Target, an anti-sigma factor antagonist from Actinokineospora: MNDFNHTVSTDPGRVVVTVEGELDMHTSVEFKQVLMDLVADDTDLLVDLSGLTFVDSSGLSAFIAVHKSTLNHERASLLLARVPPFLNRILAVTGLAAVLPIAGAQANS

Starting design, a 74-residue minibinder: MSEKEEELLALLEKQKEAVPEFLAGSPDFDEEEFRARYEKIYELLEEIDDEDVRDLRQIYKIAYLAFLIEMARQ

Predicted complex (target, then binder):
């Protein structure tokens, strides 16, 4: 059973996507498309990851792909917020923390 | 620290330094070297009997597969 949900809301000047559950091969396809569409619309995008409990290679690839898409959309941006400790460690060890923008980031553990 | 652990640490640092260049899409970026370095890191992680290294093996499996997916998209 894939336990993943996302919610899209609009703050002044940006769109917030809040996620819960697991990003894997099944759940990341739709999630990635949601984010890619927002980037294509030149959106300042904040992804609140506080409810994320699992990510595999498909989920991590989705974040990489969305980030690369922002390089082609000068007025779009991606910001990761409230990144859980397990994901922070993956990002730090792999070098992605130097590339993926993280709100209030402390590059520890 | 063993010779394998020293080699692992050096490769990890080089790989981390290469990630921004890979994502920038430079035409001069050596993707074959990037992939080979992941493979060597993975081999060393399998050979080293250390609990802290076991955690790194799981992390690098996730990262390696994610980068392979992204390289296939190019």
């Amino acid at each position: 059973m894939n336990d993943f949900n996302h919610t899209v809301s609009t703050d002044p000047g940006r769109v917030v996507v809040t996620v819960e559950g697991e990003l894997d091969m099944h759940t990341s396809v739709e999630f990635k498309q949601v984010l890619m569409d927002l980037v294509a619309d030149d959106t300042d995008l904040l992804v609140d990851l506080s409810g994320l409990t699992f990510v595999d290679s498909s989920g991590l690839s989705a974040f990489i792909a969305v980030h690369k898409s922002t390089l082609n959309h000068e007025r779009a941006s991606l910001l990761l917020a409230r990144v859980p400790p397990f994901l922070n460690r993956i990002l730090a060890v792999t070098g992605l923390a130097a590339v993926l923008p993280i709100a209030g980031a402390q590059a520890n553990s | 620290m063993s010779e394998k652990e020293e080699e692992l640490l050096a490769l990890l640092e080089k790989q981390k330094e290469a990630v921004p260049e890979f994502l920038a899409g430079s035409p001069d970026f050596d993707e074959e070297e990037f992939r080979a370095r992941y493979e060597k890191i993975y081999e060393l992680l399998e050979e080293i009997d250390d609990e802290d290294v076991r955690d790194l093996r799981q992390i690098y499996k996730i990262a390696y597969l994610a980068f392979l997916i992204e390289m296939a998209r190019q």

The site on the target is largely helical, with a hydrophobic patch (Leu60, Ile64, Ile90, Val93, Leu96, Val99) alongside polar Ser57 and Ser61 and positively charged Lys32, Lys68 and Arg89. The binder meets it with helices 1 and 3.

All structures and outcomes here are computed rather than measured, so real binding may differ. Each trial mutates the best design so far, called the template.

## Trial 1: Positions 22 and 55

Problem: What happens on changing the binder's Phe22 to Tyr and Asp55 to Glu?

Solution: The pair is predicted to improve binding and enters the template. On helix 3, Glu55 keeps the salt bridge to target Arg89 and now also rests against it, plausibly through its longer reach. Tyr22, on helix 1, brushes target Lys68, whereas Phe22 has no stable contact. Either mutation could be responsible.

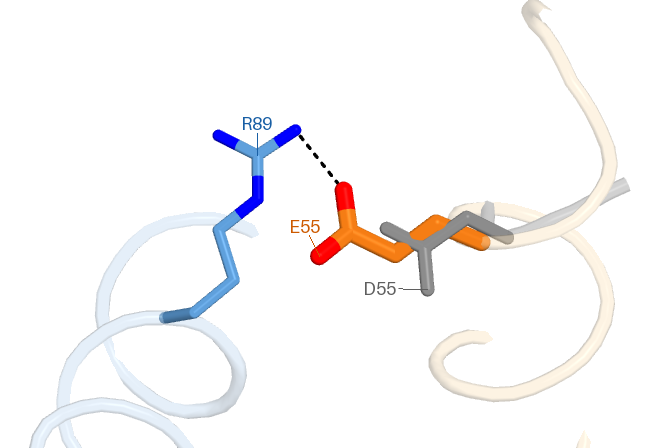
Asp55 to Glu beside target Arg89, with the old side chain gray, the new one orange and the target blue. The close-ups each come from a single predicted structure, whose polar contacts are dashed; the text counts only contacts that most of the models share.

## Trial 2: Positions 62 and 69

Problem: How does helix 3 respond to Ile62 to Arg with Ile69 to Gln?

Solution: This is a predicted loss, so the template stands. Arg62 hydrogen-bonds to the backbone of target Val55 but gives up isoleucine's contact with target Leu60. Gln69 stays against target Ser61 and adds a hydrogen bond. The new bonds may not repay the lost hydrophobic packing.

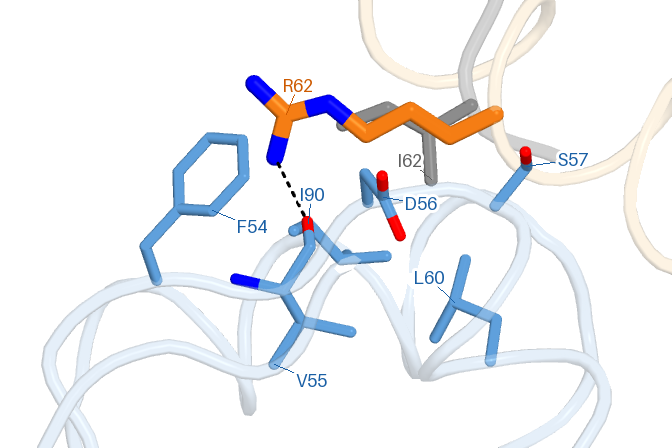
Ile62 to Arg near target Val55, Asp56 and Leu60.

## Trial 3: Positions 16, 59 and 63

Problem: What follows from Lys16 to Leu, Ile59 to Trp and Ala63 to Asn?

Solution: The variant is expected to be a far weaker binder and is dropped. In the template, Lys16 meets target Gly95, Ile59 meets target Arg89, Ile90 and Val93, and Ala63 meets target Thr94. Larger residues at 59 and 63 may crowd this patch, but the variant cannot be placed reliably, leaving its contacts unknown.

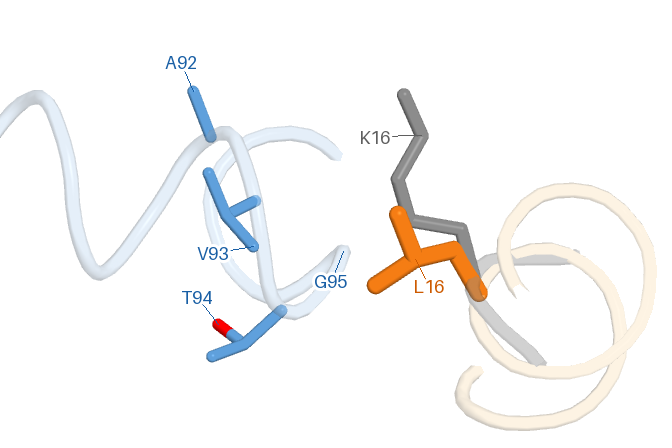
Lys16 to Leu, overlaid on the template's pose, near target Val93 and Gly95.

## Trial 4: Positions 16, 20 and 55

Problem: How does the binder fare with Lys16 to Tyr, Pro20 to Phe and Glu55 to Leu?

Solution: A large predicted loss rules them out, and no dependable complex emerges. Leucine cannot keep Glu55's salt bridge to target Arg89, and two aromatic rings may not fit where helix 1 lies against target Gly95 and Val99.

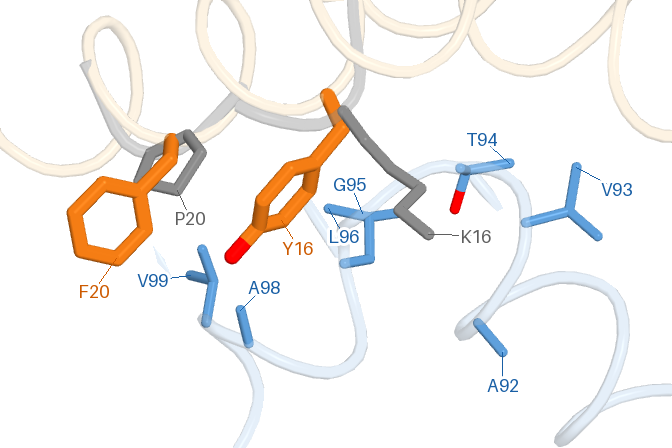
Lys16 to Tyr and Pro20 to Phe, overlaid on the template's pose, near target Gly95 and Val99.

## Trial 5: Positions 16, 56 and 66

Problem: What is the effect of Lys16 to Val, Leu56 to Tyr and Ala66 to Ser?

Solution: They are predicted to impair binding severely and are discarded. In the template, Lys16 contacts target Gly95, Leu56 contacts target Val93, and Ala66 nestles among target Ser57, Leu60 and Ser61. Burying a hydroxyl at 66 could be costly, though the variant's placement is uncertain and any of the three may be responsible.

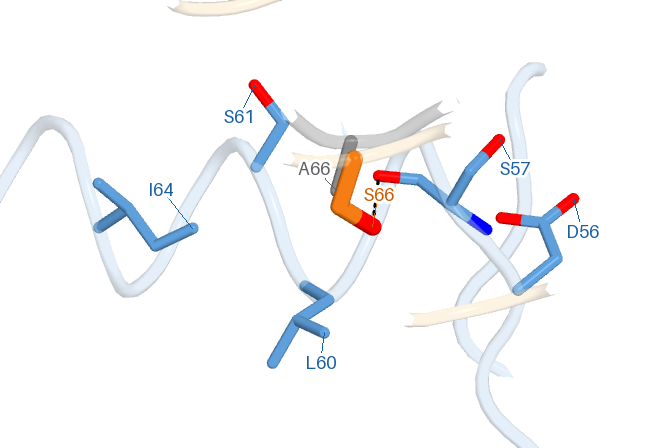
Ala66 to Ser among target Ser57, Leu60 and Ser61.

## Trial 6: Positions 64, 65 and 73

Problem: What comes of Tyr64 to Lys, Leu65 to Gly and Arg73 to Asn on helix 3?

Solution: The result is a predicted gain, and all three join the template. Arg73 sits near target Lys32, so neutral Asn73, which only grazes it, probably relieves charge repulsion. Position 64 still has no lasting contact, and 65 still only skims target Ser57. The backbone of binder Ile62 also gains a hydrogen bond to that serine. No mutation can be credited alone.

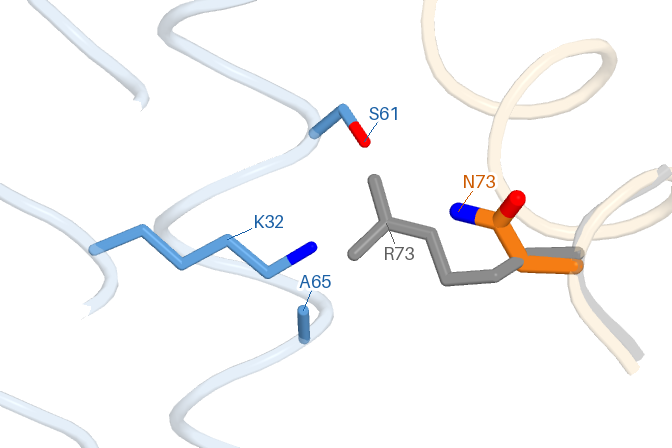
Arg73 to Asn near target Lys32.

## Trial 7: Positions 6 and 38

Problem: How does the design change with Glu6 to Arg and Tyr38 to Phe?

Solution: It is expected to be a stronger binder and becomes the template. These positions, on helices 1 and 2, make no consistent target contact before or after, so the contacts do not explain the result.

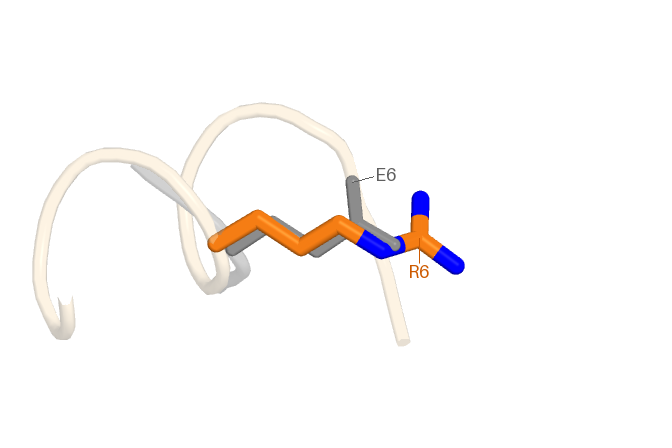
Glu6 to Arg, with no target residue close enough to draw.

## Trial 8: Positions 59, 66 and 69

Problem: What do Ile59 to Glu, Ala66 to Tyr and Ile69 to Leu do together?

Solution: They bring a large predicted loss and are rejected. With no trustworthy complex, the reasons are inferred: Glu59 would put a charge against hydrophobic target Ile90 and Val93, while Tyr66 may overfill alanine's space by target Leu60. Leu69 is a milder change, beside target Ser57 and Ser61.

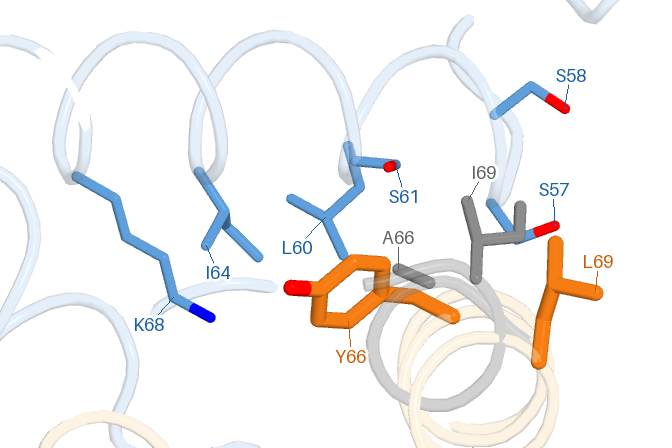
Ala66 to Tyr and Ile69 to Leu near target Ser57, Leu60 and Ser61.

## Trial 9: Positions 23 and 69

Problem: Where do Leu23 to Ile and Ile69 to Val leave the binder?

Solution: Predicted binding is about the same, and the template stays. Ile23 keeps leucine's contacts with target Lys68 and Val99. The shorter Val69 still reaches target Ser61 but loses target Ser57, suggesting that this contact is dispensable.

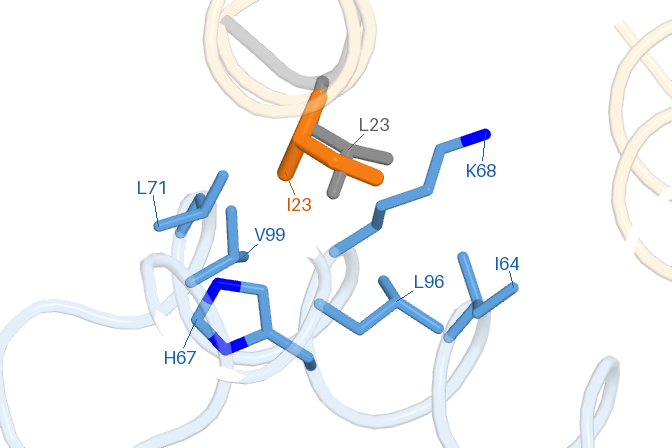
Leu23 to Ile beside target Lys68 and Val99.

## Trial 10: Positions 12, 19 and 23

Problem: How does helix 1 respond to Leu12 to Ile, Val19 to Ile and Leu23 to Ile?

Solution: The trio is predicted to improve binding and is carried forward. Ile23 adds target Ile64 to its contacts, Ile19 retains target Leu96, and position 12 stays off the interface. Binder Tyr22 gains a hydrogen bond to target Lys68, while some contacts with target Val93 and Thr94 disappear. A snugger hydrophobic fit is plausible, though trial 9 suggests that Ile23 may need its partners.

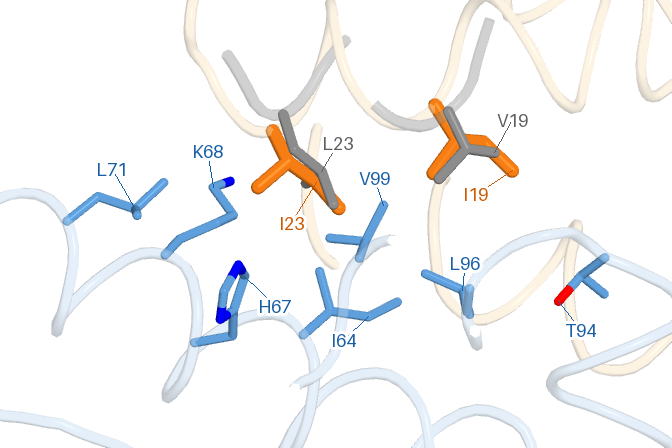
Leu23 to Ile and Val19 to Ile near target Ile64, Leu96 and Val99.

## Trial 11: Positions 16, 23 and 69

Problem: What results from Lys16 to Leu, Ile23 to Tyr and Ile69 to Tyr?

Solution: A much weaker binder is expected, so none is kept. The variant finds no convincing position on the target. Tyrosine may be too bulky where Ile23 fits among target Ile64, Lys68 and Val99, or where Ile69 meets target Ser57 and Ser61. Leu16 could also contribute.

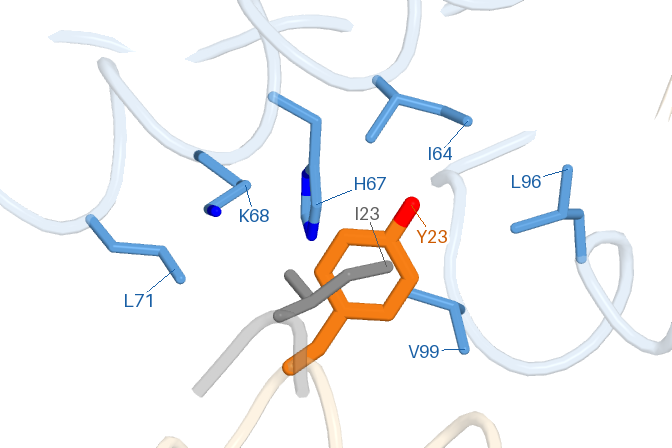
Ile23 to Tyr near target Ile64, Lys68 and Val99.

## Trial 12: Positions 12, 16 and 66

Problem: What happens with Ile12 to Phe, Lys16 to Leu and Ala66 to Asn?

Solution: The predicted loss is large, and the template holds. The new contacts cannot be trusted, but Asn66 may crowd target Ser57, Leu60 and Ser61, and Phe12 could disturb the binder's own packing. Every variant with Leu16 fares badly, though always alongside other mutations.

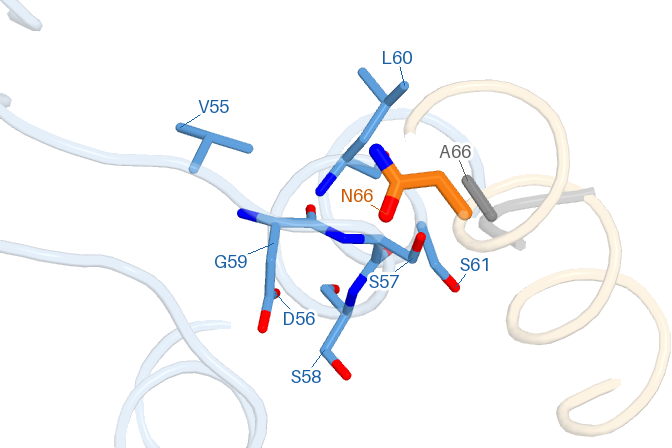
Ala66 to Asn, overlaid on the template's pose, among target Ser57, Leu60 and Ser61.

## Trial 13: Positions 16 and 20

Problem: What is the effect of Lys16 to Gln with Pro20 to Ala?

Solution: Predicted binding is essentially unchanged, and neither is adopted. Gln16 keeps lysine's contact with target Gly95, adds target Thr94, and hydrogen-bonds to the backbone of target Ala92 and Val93. Ala20 loses most of proline's contact with target Val99, so the effects may cancel.

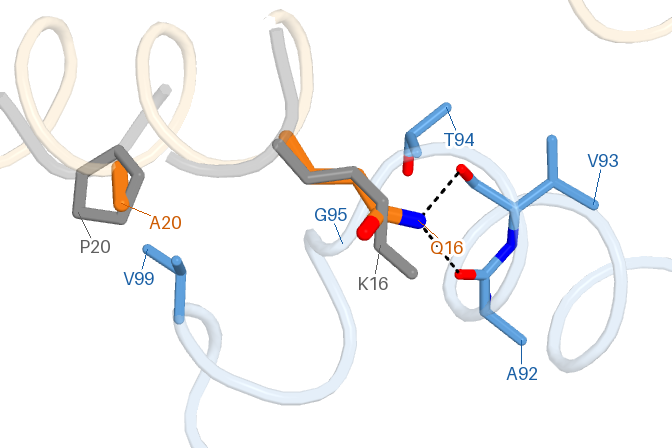
Lys16 to Gln and Pro20 to Ala near target Ala92, Val93 and Val99.

## Trial 14: Positions 16 and 56

Problem: How does Lys16 to Gln fare alongside Leu56 to Lys?

Solution: The variant is expected to bind about as well as the template, which stays. Gln16 hydrogen-bonds to the backbone of target Val93, a residue that position 56 only brushes as either leucine or lysine. The added bond may merely replace one with water.

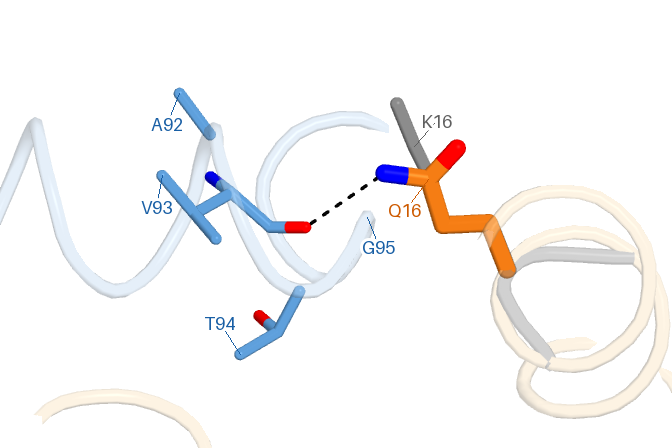
Lys16 to Gln beside target Val93, Thr94 and Gly95.

## Trial 15: Positions 69 and 70

Problem: What follows from Ile69 to Met and Glu70 to Pro?

Solution: The pair is predicted to impair binding greatly and is dropped. Both positions lose their hold on the target, including Glu70's hydrogen bond to target Ser61 and salt bridge to target Lys68. Binder Ile19, Tyr22 and Ile23 shed contacts too. Proline lacks a backbone amide hydrogen and may distort helix 3, though Met69 could share the blame.

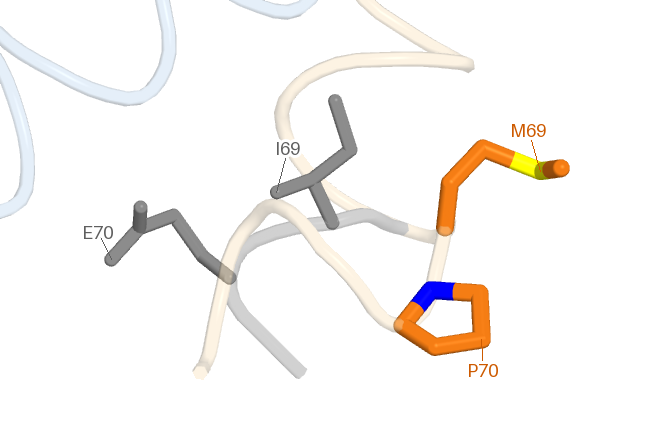
Glu70 to Pro and Ile69 to Met, with the old binder overlaid on the new pose and no target residue close enough to draw.

## Trial 16: Positions 21 and 56

Problem: What comes of Glu21 to Leu with Leu56 to Lys?

Solution: This is a predicted loss, and the template is retained. Position 21 stays off the interface and 56 still only grazes target Val93. Elsewhere, despite added packing by binder Tyr22 and Ala63, Ile19 loses target Leu96, Ile23 loses target Ile64, and Glu70 loses its salt bridge. Since Lys56 is tolerated in trial 14, Leu21 or the combination may be shifting the binder.

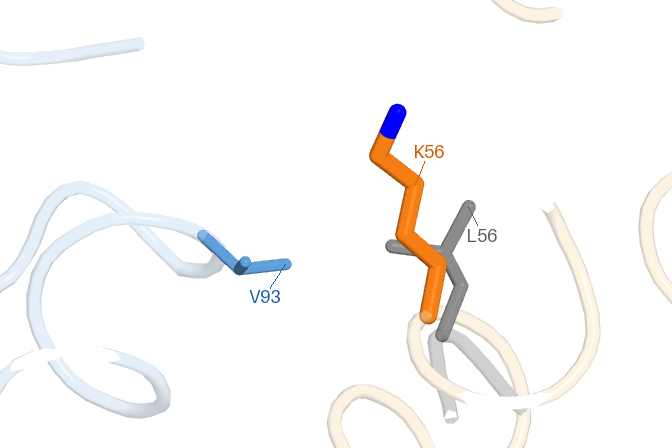
Leu56 to Lys beside target Val93.

## The resulting design

The best design comes from trial 10, carries the mutations of trials 1, 6 and 7 as well, and is expected to be a far stronger binder than the start.

Final sequence: MSEKERELLALIEKQKEAIPEYIAGSPDFDEEEFRARFEKIYELLEEIDDEDVRELRQIYKIAKGAFLIEMANQ

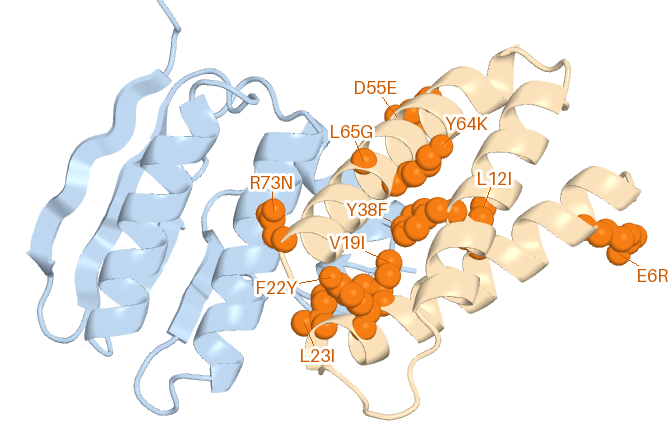
The final complex, with the target pale blue, the binder pale orange and side chains that differ from the start as orange spheres.

## What this target wants

The predictions favor a hydrophobic binder face. Ile19, Pro20, Ile23 and Phe67 cover target Ile64, Leu96 and Val99, and Ile59 and Tyr60 cover target Ile90 and Val93. Ile62, a small Ala66 and an aliphatic residue at 69 lie along target Ser57, Leu60 and Ser61.

Around that face, they favor partners for the target's positive charges: binder Glu55 for target Arg89, binder Glu70 and Tyr22 for target Lys68, and a neutral residue at 73 near target Lys32. Binder position 16 accepts lysine or glutamine.

The predictions disfavor hydrophobic residues at binder position 16, larger residues at 66, bulky rings at 23 or 59, charges at 59 or 62, and proline at 70, though each warning rests on combined mutations. Extra hydrogen bonds do not reliably bring a predicted gain.